The target is a putative SPP1-family phage head-tail adaptor from Bacillota, possibly just one domain of it. The binding site spans its N-terminal stretch, neighbouring strands and the loops between them. The binder is an antibody Fv, with its heavy chain (HC) and light chain (LC) each numbered sequentially. All structures and outcomes here are unverified predictions from a structural model.

Target: MDIAGLNVRITIQKNETQVDKYGNHTSTWTDYFTCWATCSNQTGTEDEEAEQTVEDDRMDFTVRYSSETAAVVSTKYRILLNDRIYNIDHVDDMGFKRHSLKFHAALVRR

Starting binder: VH: QVHLVQSGAEVKKPGASVKVSCKASGYTVNHHERHWVRQAPGQRLEWMGWILPILGITRYSQKFQDRVTITRDTSASTAYMELSSLRSEDTAVYYCALFVGDYDNPSLSIWGQGTMVTVSS VL: DIVMTQSPDSLAVSLGERATINCKSSQNLLLSNYGKSALAWYQQKPGQPPKLLFYWASTRASGVPDRFSGSGSGTDFTLTISSLQAEDVAVYYCHQLYGYDSTFGGGTKVEIK

The predicted pose of the binder on its target:
Amino acid sequence: MDIAGLNVRITIQKNETQVDKYGNHTSTWTDYFTCWATCSNQTGTEDEEAEQTVEDDRMDFTVRYSSETAAVVSTKYRILLNDRIYNIDHVDDMGFKRHSLKFHAALVRR
Amino acid sequence: QVHLVQSGAEVKKPGASVKVSCKASGYTVNHHERHWVRQAPGQRLEWMGWILPILGITRYSQKFQDRVTITRDTSASTAYMELSSLRSEDTAVYYCALFVGDYDNPSLSIWGQGTMVTVSS
Amino acid sequence: DIVMTQSPDSLAVSLGERATINCKSSQNLLLSNYGKSALAWYQQKPGQPPKLLFYWASTRASGVPDRFSGSGSGTDFTLTISSLQAEDVAVYYCHQLYGYDSTFGGGTKVEIK
């Protein structure tokens, strides 16, 4: 089932890498920007039960263009959908029209 | 048009559990968060949690997270709220509500009729 | 958690007079990419579920009379009834939908004086 048009609240998190006093690199994820996204996936089941649940391993998140969302790069940001974490594979600028941005993302498994 | 119909009133003893159902009629609403909100007599509205049925994602209020479980049956367009280890303080009307939210309308715009749960010894 | 504080707790207003209800959030509710605050207002009459009045702080829901208005942005919000009618006796709640944990204000009971 195609979940195109599913609207969710997401939190975009930013990774900040810190070096402790022993030279160890540590990273922290801090909340960067909360917004609404339209999400969809490229794969799903095409039966009646699939209309009730969908595979969420790979999700596209489309957000409204803003200075905050335009700063998102895949190597420094990830998406939080409630308690699910999605890594951003790449950012699609939708032809540089400055209307929306699409984040192609993959679910982080434990 | 969408309507939310909840299961009937319940009387429970302390320590028991209650499971309230919330069935949507009309078009399918599995793409929309189904929220649970309770109200003890004469008290404020109290948010308990939500489920997004199509993805199975849940969120619980910190107050209730140890005792509440929200589930769904997407084929029946029904959400369920189960509250365990009931106390007299849990006597309340339990509402379900549909978050028909997007960029244009972030609100709980459709509410069920409410389910009275009475917990008495 | 985002704390929503309403004032006053109760309000007695003569028919035809203005009723003003305030709501304050502990955090800014503005979603900057929309330029709007994620706040809703509800009316609840005895024995009934809540009824949506406003979303995005100031956008009127369908069927809500013109005497109601919502205003404010960020952390401070106001619901105003310009000319109170008998049918407006109810409890009014503000509600934030900025975070995953939605939060209601404590309610404001409006009565006829």

Initially, HC CDR-H2 covers the target's Leu6 and Asn82, HC Phe99 and LC Tyr34 meet its Trp36, and LC CDR-L3 lies along its Arg9. Each mutant is built on and compared with the best design so far, the incumbent.

After HC Y103N, LC S32Y and LC L97K, the binder is predicted to show a large loss in affinity. Originally, HC Tyr103 has no lasting contact, LC Ser32 hydrogen-bonds to the target's Glu68, and the LC Leu97 backbone bonds to its Arg9. The mutant cannot be placed reliably. Tyrosine may crowd Glu68, or lysine may repel Arg9, but the substitutions cannot be judged separately.

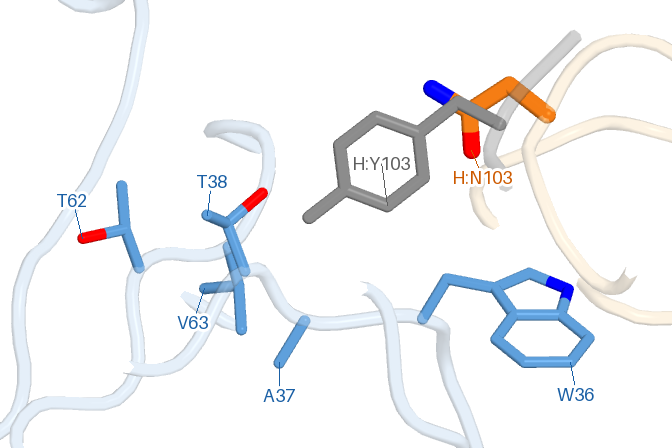
HC Y103N near the target's Trp36, Thr38 and Thr62, with the old side chain gray, the new one orange and target residues blue. Dashes in these pictures mark polar contacts in a single prediction; only those that persist from model to model count as bonds in the text.

With HC R59N, LC L31Y and LC Y100T introduced, predicted affinity falls. HC Arg59 normally hydrogen-bonds to the target's Asn82, while LC Leu31 only grazes Thr34 through Trp36. LC Tyr100 rests against the target's Arg9, Leu81 and Asn82 and bonds to nearby backbone. The mutant's binding mode is uncertain, though shorter side chains at HC 59 and LC 100 plausibly leave that patch uncovered.

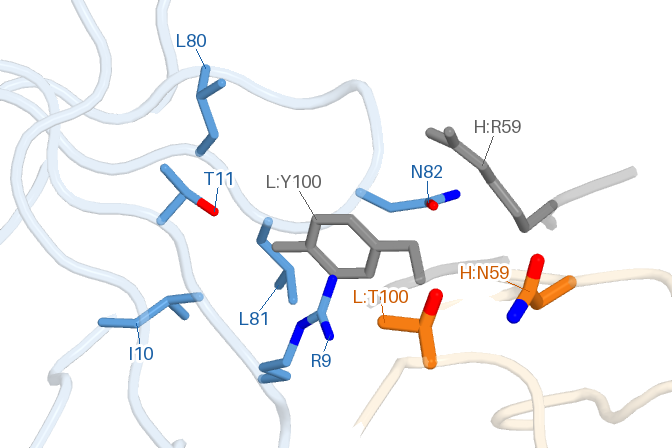
LC Y100T and HC R59N beside the target's Arg9, Leu81 and Asn82.

HC G56N and HC Y103R in the binder: likely a better binder than the incumbent. Position 56, in CDR-H2, only brushes the target's Arg84 before and after, and neither residue at 103, in CDR-H3, holds a lasting contact. The contacts do not explain the gain. Both substitutions carry forward.

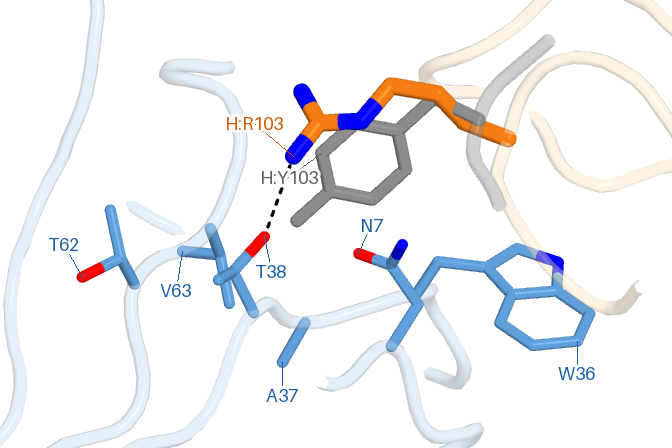
HC Y103R near the target's Asn7, Trp36 and Thr38.

If you make HC F99Y and LC L31T, predicted binding goes down sharply. In the incumbent, HC Phe99 lies against the target's Arg9 and Trp36, and LC Leu31 against its Thr34. No dependable structure emerges for the mutant. Burying tyrosine's hydroxyl without a partner could be costly, but the shorter, branched threonine may also be responsible.

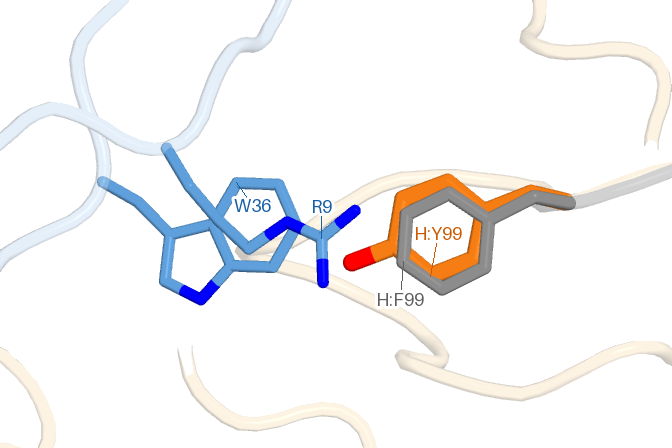
HC F99Y laid onto the earlier design's pose, with the target's Arg9 and Trp36.

After HC H31R and LC L31Q, the binder is expected to show parity in affinity with the incumbent. In CDR-H1, arginine keeps histidine's contact with the target's Leu6 and adds a hydrogen bond to the Ala4 backbone. LC Gln31 gives up leucine's packing against Thr34 and only skims that strand, while LC Tyr34 and Tyr100 gain contacts. Gains and losses may cancel, and the incumbent stays.

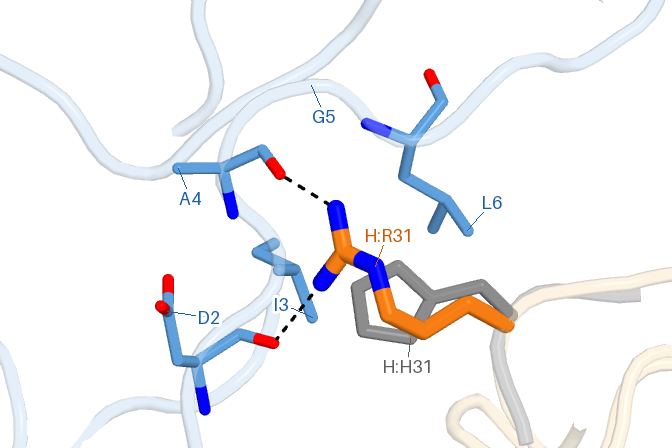
HC H31R beside the target's Asp2, Ala4 and Leu6.

With LC Y98L introduced, predicted affinity holds steady. This CDR-L3 tyrosine only brushes the target's Arg9 and Thr34, and leucine brushes Arg9 alone. LC Leu31 also loses its packing against Thr34. The ring seems to contribute little, and the substitution is not kept.

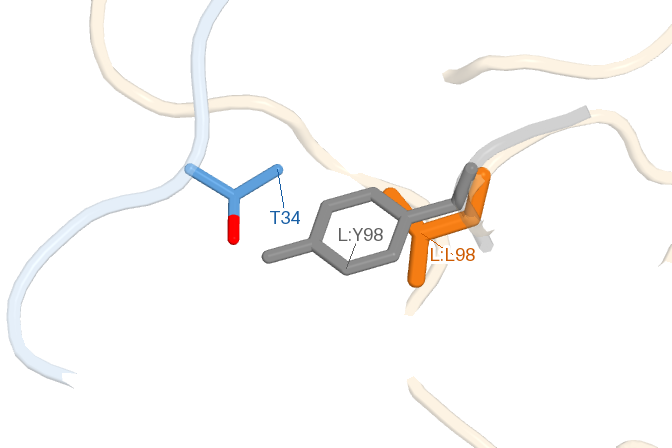
LC Y98L near the target's Thr34.

HC G101N, LC N33F and LC Y34F in the binder: likely a poorer binder than the incumbent. HC Asn101 hydrogen-bonds to the backbone of the target's Asn7, which glycine hardly reached. LC Phe33 keeps contact with the target's Phe33 and touches Arg64 and Ser66, but loses asparagine's backbone hydrogen bond to Arg64. LC Phe34 still meets Trp36. HC Thr74 and Asp102 meanwhile let go of the target's Gln52 and Asn7, so lost polar contacts may outweigh the added packing.

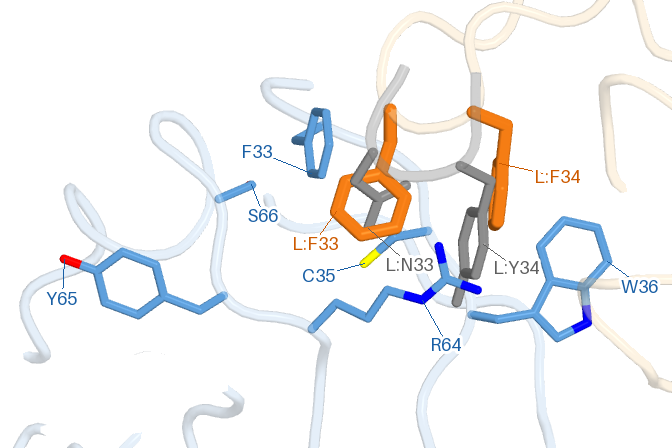
LC N33F and LC Y34F with the target's Phe33, Trp36, Arg64 and Ser66.

If you make HC I54L, HC G101F and LC L31Q, predicted binding goes up. HC Leu54 retains isoleucine's contacts with the target's Leu6 and Val54 but drops Gln52. HC Phe101 covers the target's Asn7 and Trp36, which glycine left nearly untouched, and bonds to Asn7 through its backbone. LC Gln31 trades leucine's packing against Thr34 for hydrogen bonds to Arg9 and the Thr34 backbone, and lies against Cys35 and Trp36.

Elsewhere, HC Asp104 gains a salt bridge to the target's Arg64, while HC Glu33 loses its bridge to Arg9 and CDR-H2 loosens around Asn82. Fuller burial of Trp36 is a plausible reason for the gain, though no substitution is isolated. All three carry forward.

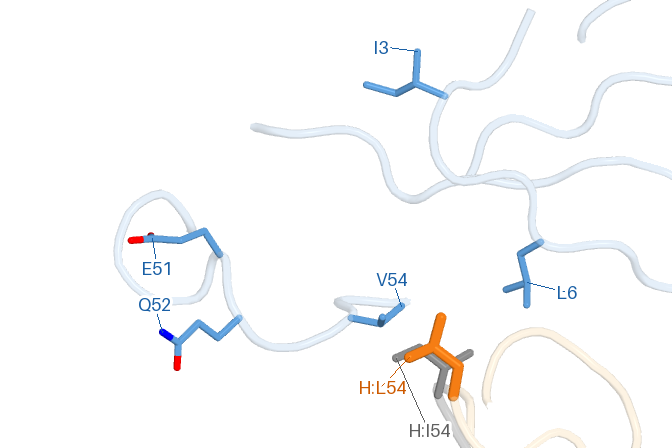
HC I54L among the target's Ile3, Leu6, Gln52 and Val54.

After HC L55Y, LC Q31L and LC Y34N, the binder is predicted to lose much of its affinity. HC Leu55 normally nestles against the target's Leu6 and Val54, with its backbone bonded to Arg84. Leucine at LC 31 cannot make glutamine's side-chain hydrogen bonds, and asparagine lacks the ring that LC Tyr34 lays against the target's Arg64. With no trustworthy placement for the mutant, any of these could be the cause.

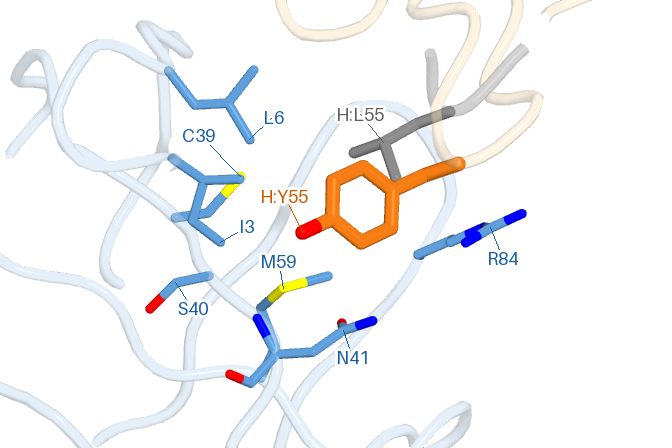
HC L55Y near the target's Ile3, Leu6 and Arg84.

With HC L55N, LC Q31R and LC N33F introduced, predicted affinity falls steeply. Again the complex is too uncertain to read. Asparagine puts a polar group where HC Leu55 meets the target's hydrophobic Leu6, and LC Arg31 would bring positive charge near its Arg9. Phenylalanine adds bulk where LC Asn33 meets the target's Phe33 and Arg64. Both replacements of Leu55 accompany large losses, suggesting that its size and nonpolar character matter, although neither occurs alone.

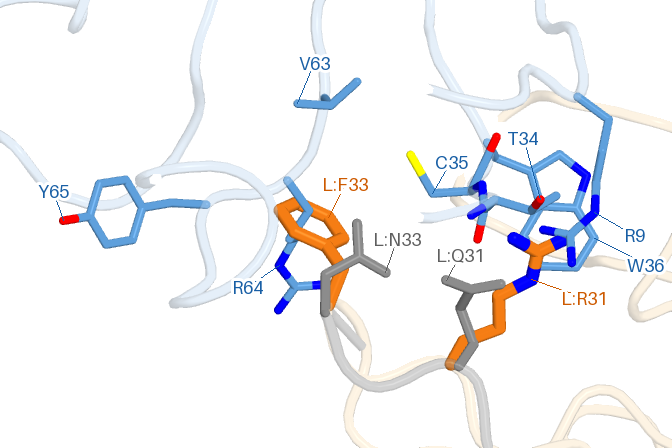
LC Q31R and LC N33F laid onto the earlier design's pose, with the target's Arg9, Thr34, Trp36 and Arg64.

LC Y98L in the current binder: likely on par with the incumbent. Position 98 now hydrogen-bonds to the target's Arg9 through its backbone, which either residue can supply. LC Leu97 gains a similar bond without evident benefit, and Tyr98 remains.

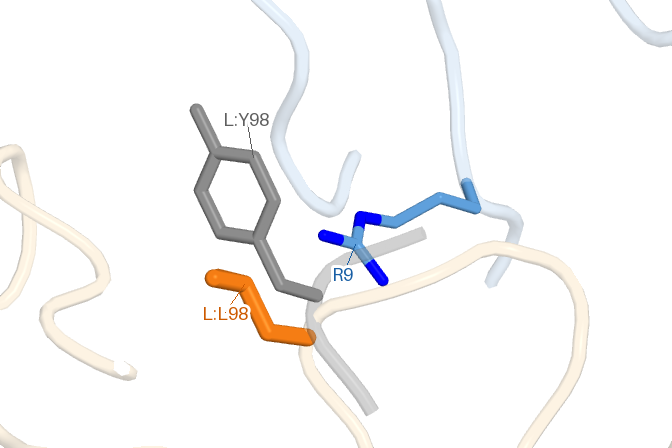
LC Y98L beside the target's Arg9.

If you make HC H31R and LC Y100W, predicted binding goes up. HC Arg31 touches the target's Leu6, as histidine did. LC Trp100 keeps tyrosine's contact with Arg9 and a hydrogen bond to Thr11, and leaves Thr34 to cover Ile10, Leu81 and Asn82. HC Arg59 regains its bond to Asn82 and LC Gly99 bonds to Arg9, which LC Gln31 releases. The broader indole ring plausibly fills this patch better, but it is not tested alone. Both substitutions carry forward.

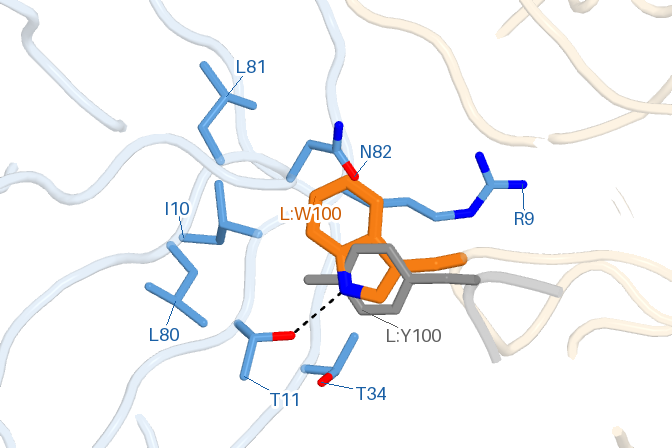
LC Y100W with the target's Arg9, Ile10, Thr11, Leu81 and Asn82.

After LC L97F, the binder is predicted to gain affinity over the incumbent. Leucine grazes the target's Arg9 and Trp36, phenylalanine grazes only Arg9, and HC Ile57 loses contact with Arg84. These contacts do not account for the improvement, which might come from support for the CDR-L3 loop. Phe97 is kept.

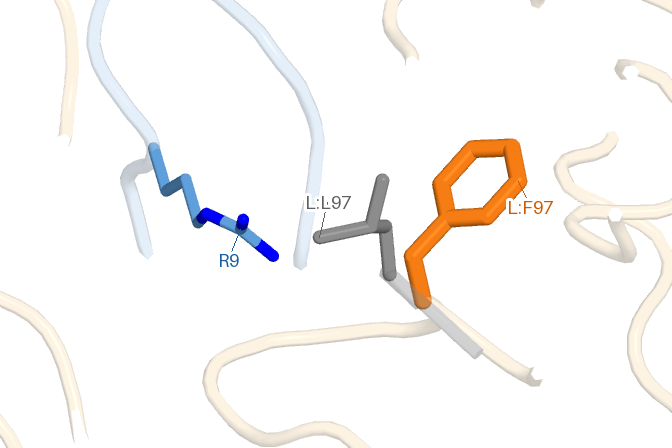
LC L97F near the target's Arg9.

With LC S32K introduced, predicted affinity falls. Serine hydrogen-bonds to the target's Glu68, whereas lysine merely leans against Glu68 and Phe33, forming no salt bridge despite its charge. HC Pro106 also loses contact with Trp36. Together with the earlier mutant containing tyrosine here, this suggests that the position suits a small hydrogen-bond donor. Ser32 stays.

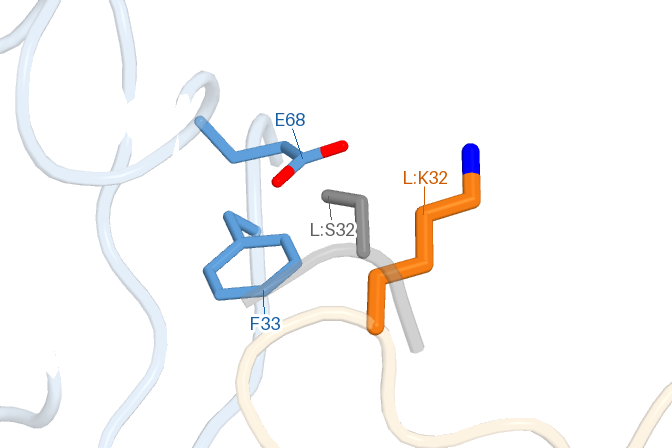
LC S32K beside the target's Phe33 and Glu68.

The best design carries HC H31R, I54L, G56N, G101F and Y103R with LC L31Q, L97F and Y100W. It is predicted to bind far better than the starting binder, with a confidently modelled interface.

Final binder: VH: QVHLVQSGAEVKKPGASVKVSCKASGYTVNRHERHWVRQAPGQRLEWMGWILPLLNITRYSQKFQDRVTITRDTSASTAYMELSSLRSEDTAVYYCALFVFDRDNPSLSIWGQGTMVTVSS VL: DIVMTQSPDSLAVSLGERATINCKSSQNLLQSNYGKSALAWYQQKPGQPPKLLFYWASTRASGVPDRFSGSGSGTDFTLTISSLQAEDVAVYYCHQFYGWDSTFGGGTKVEIK

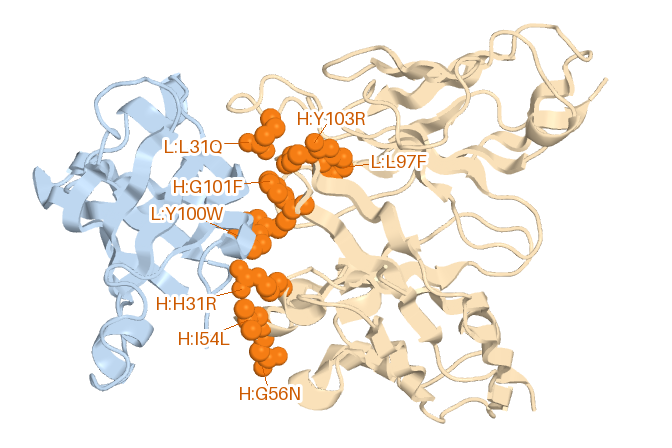
The whole final complex, with the target pale blue, the binder pale orange and side chains that differ from the start as orange spheres.

The predictions favor nonpolar cover for the target's Leu6, from HC Leu52, Leu54 and Leu55, and for its Trp36, from HC Phe99, Phe101 and Pro106. They favor a large aromatic at LC 100 across Arg9, Ile10, Leu81 and Asn82, and phenylalanine at LC 97, although it makes little direct contact. Around these patches, the favored design places polar partners: HC Glu33 for Arg9, HC Arg59 for Asn82, HC Arg31 for the Asp2 and Ala4 backbone, LC Gln31 for the Thr34 backbone, and LC Ser32 for Glu68. LC 98 tolerates tyrosine or leucine.

The clearest thing to avoid is lysine at LC 32. With less certainty, because the substitutions come in groups, the predictions also disfavor replacing HC Leu55, adding a hydroxyl to HC Phe99, shrinking LC 100, putting aromatic bulk at LC 32 or 33, and bringing positive charge close to the target's Arg9.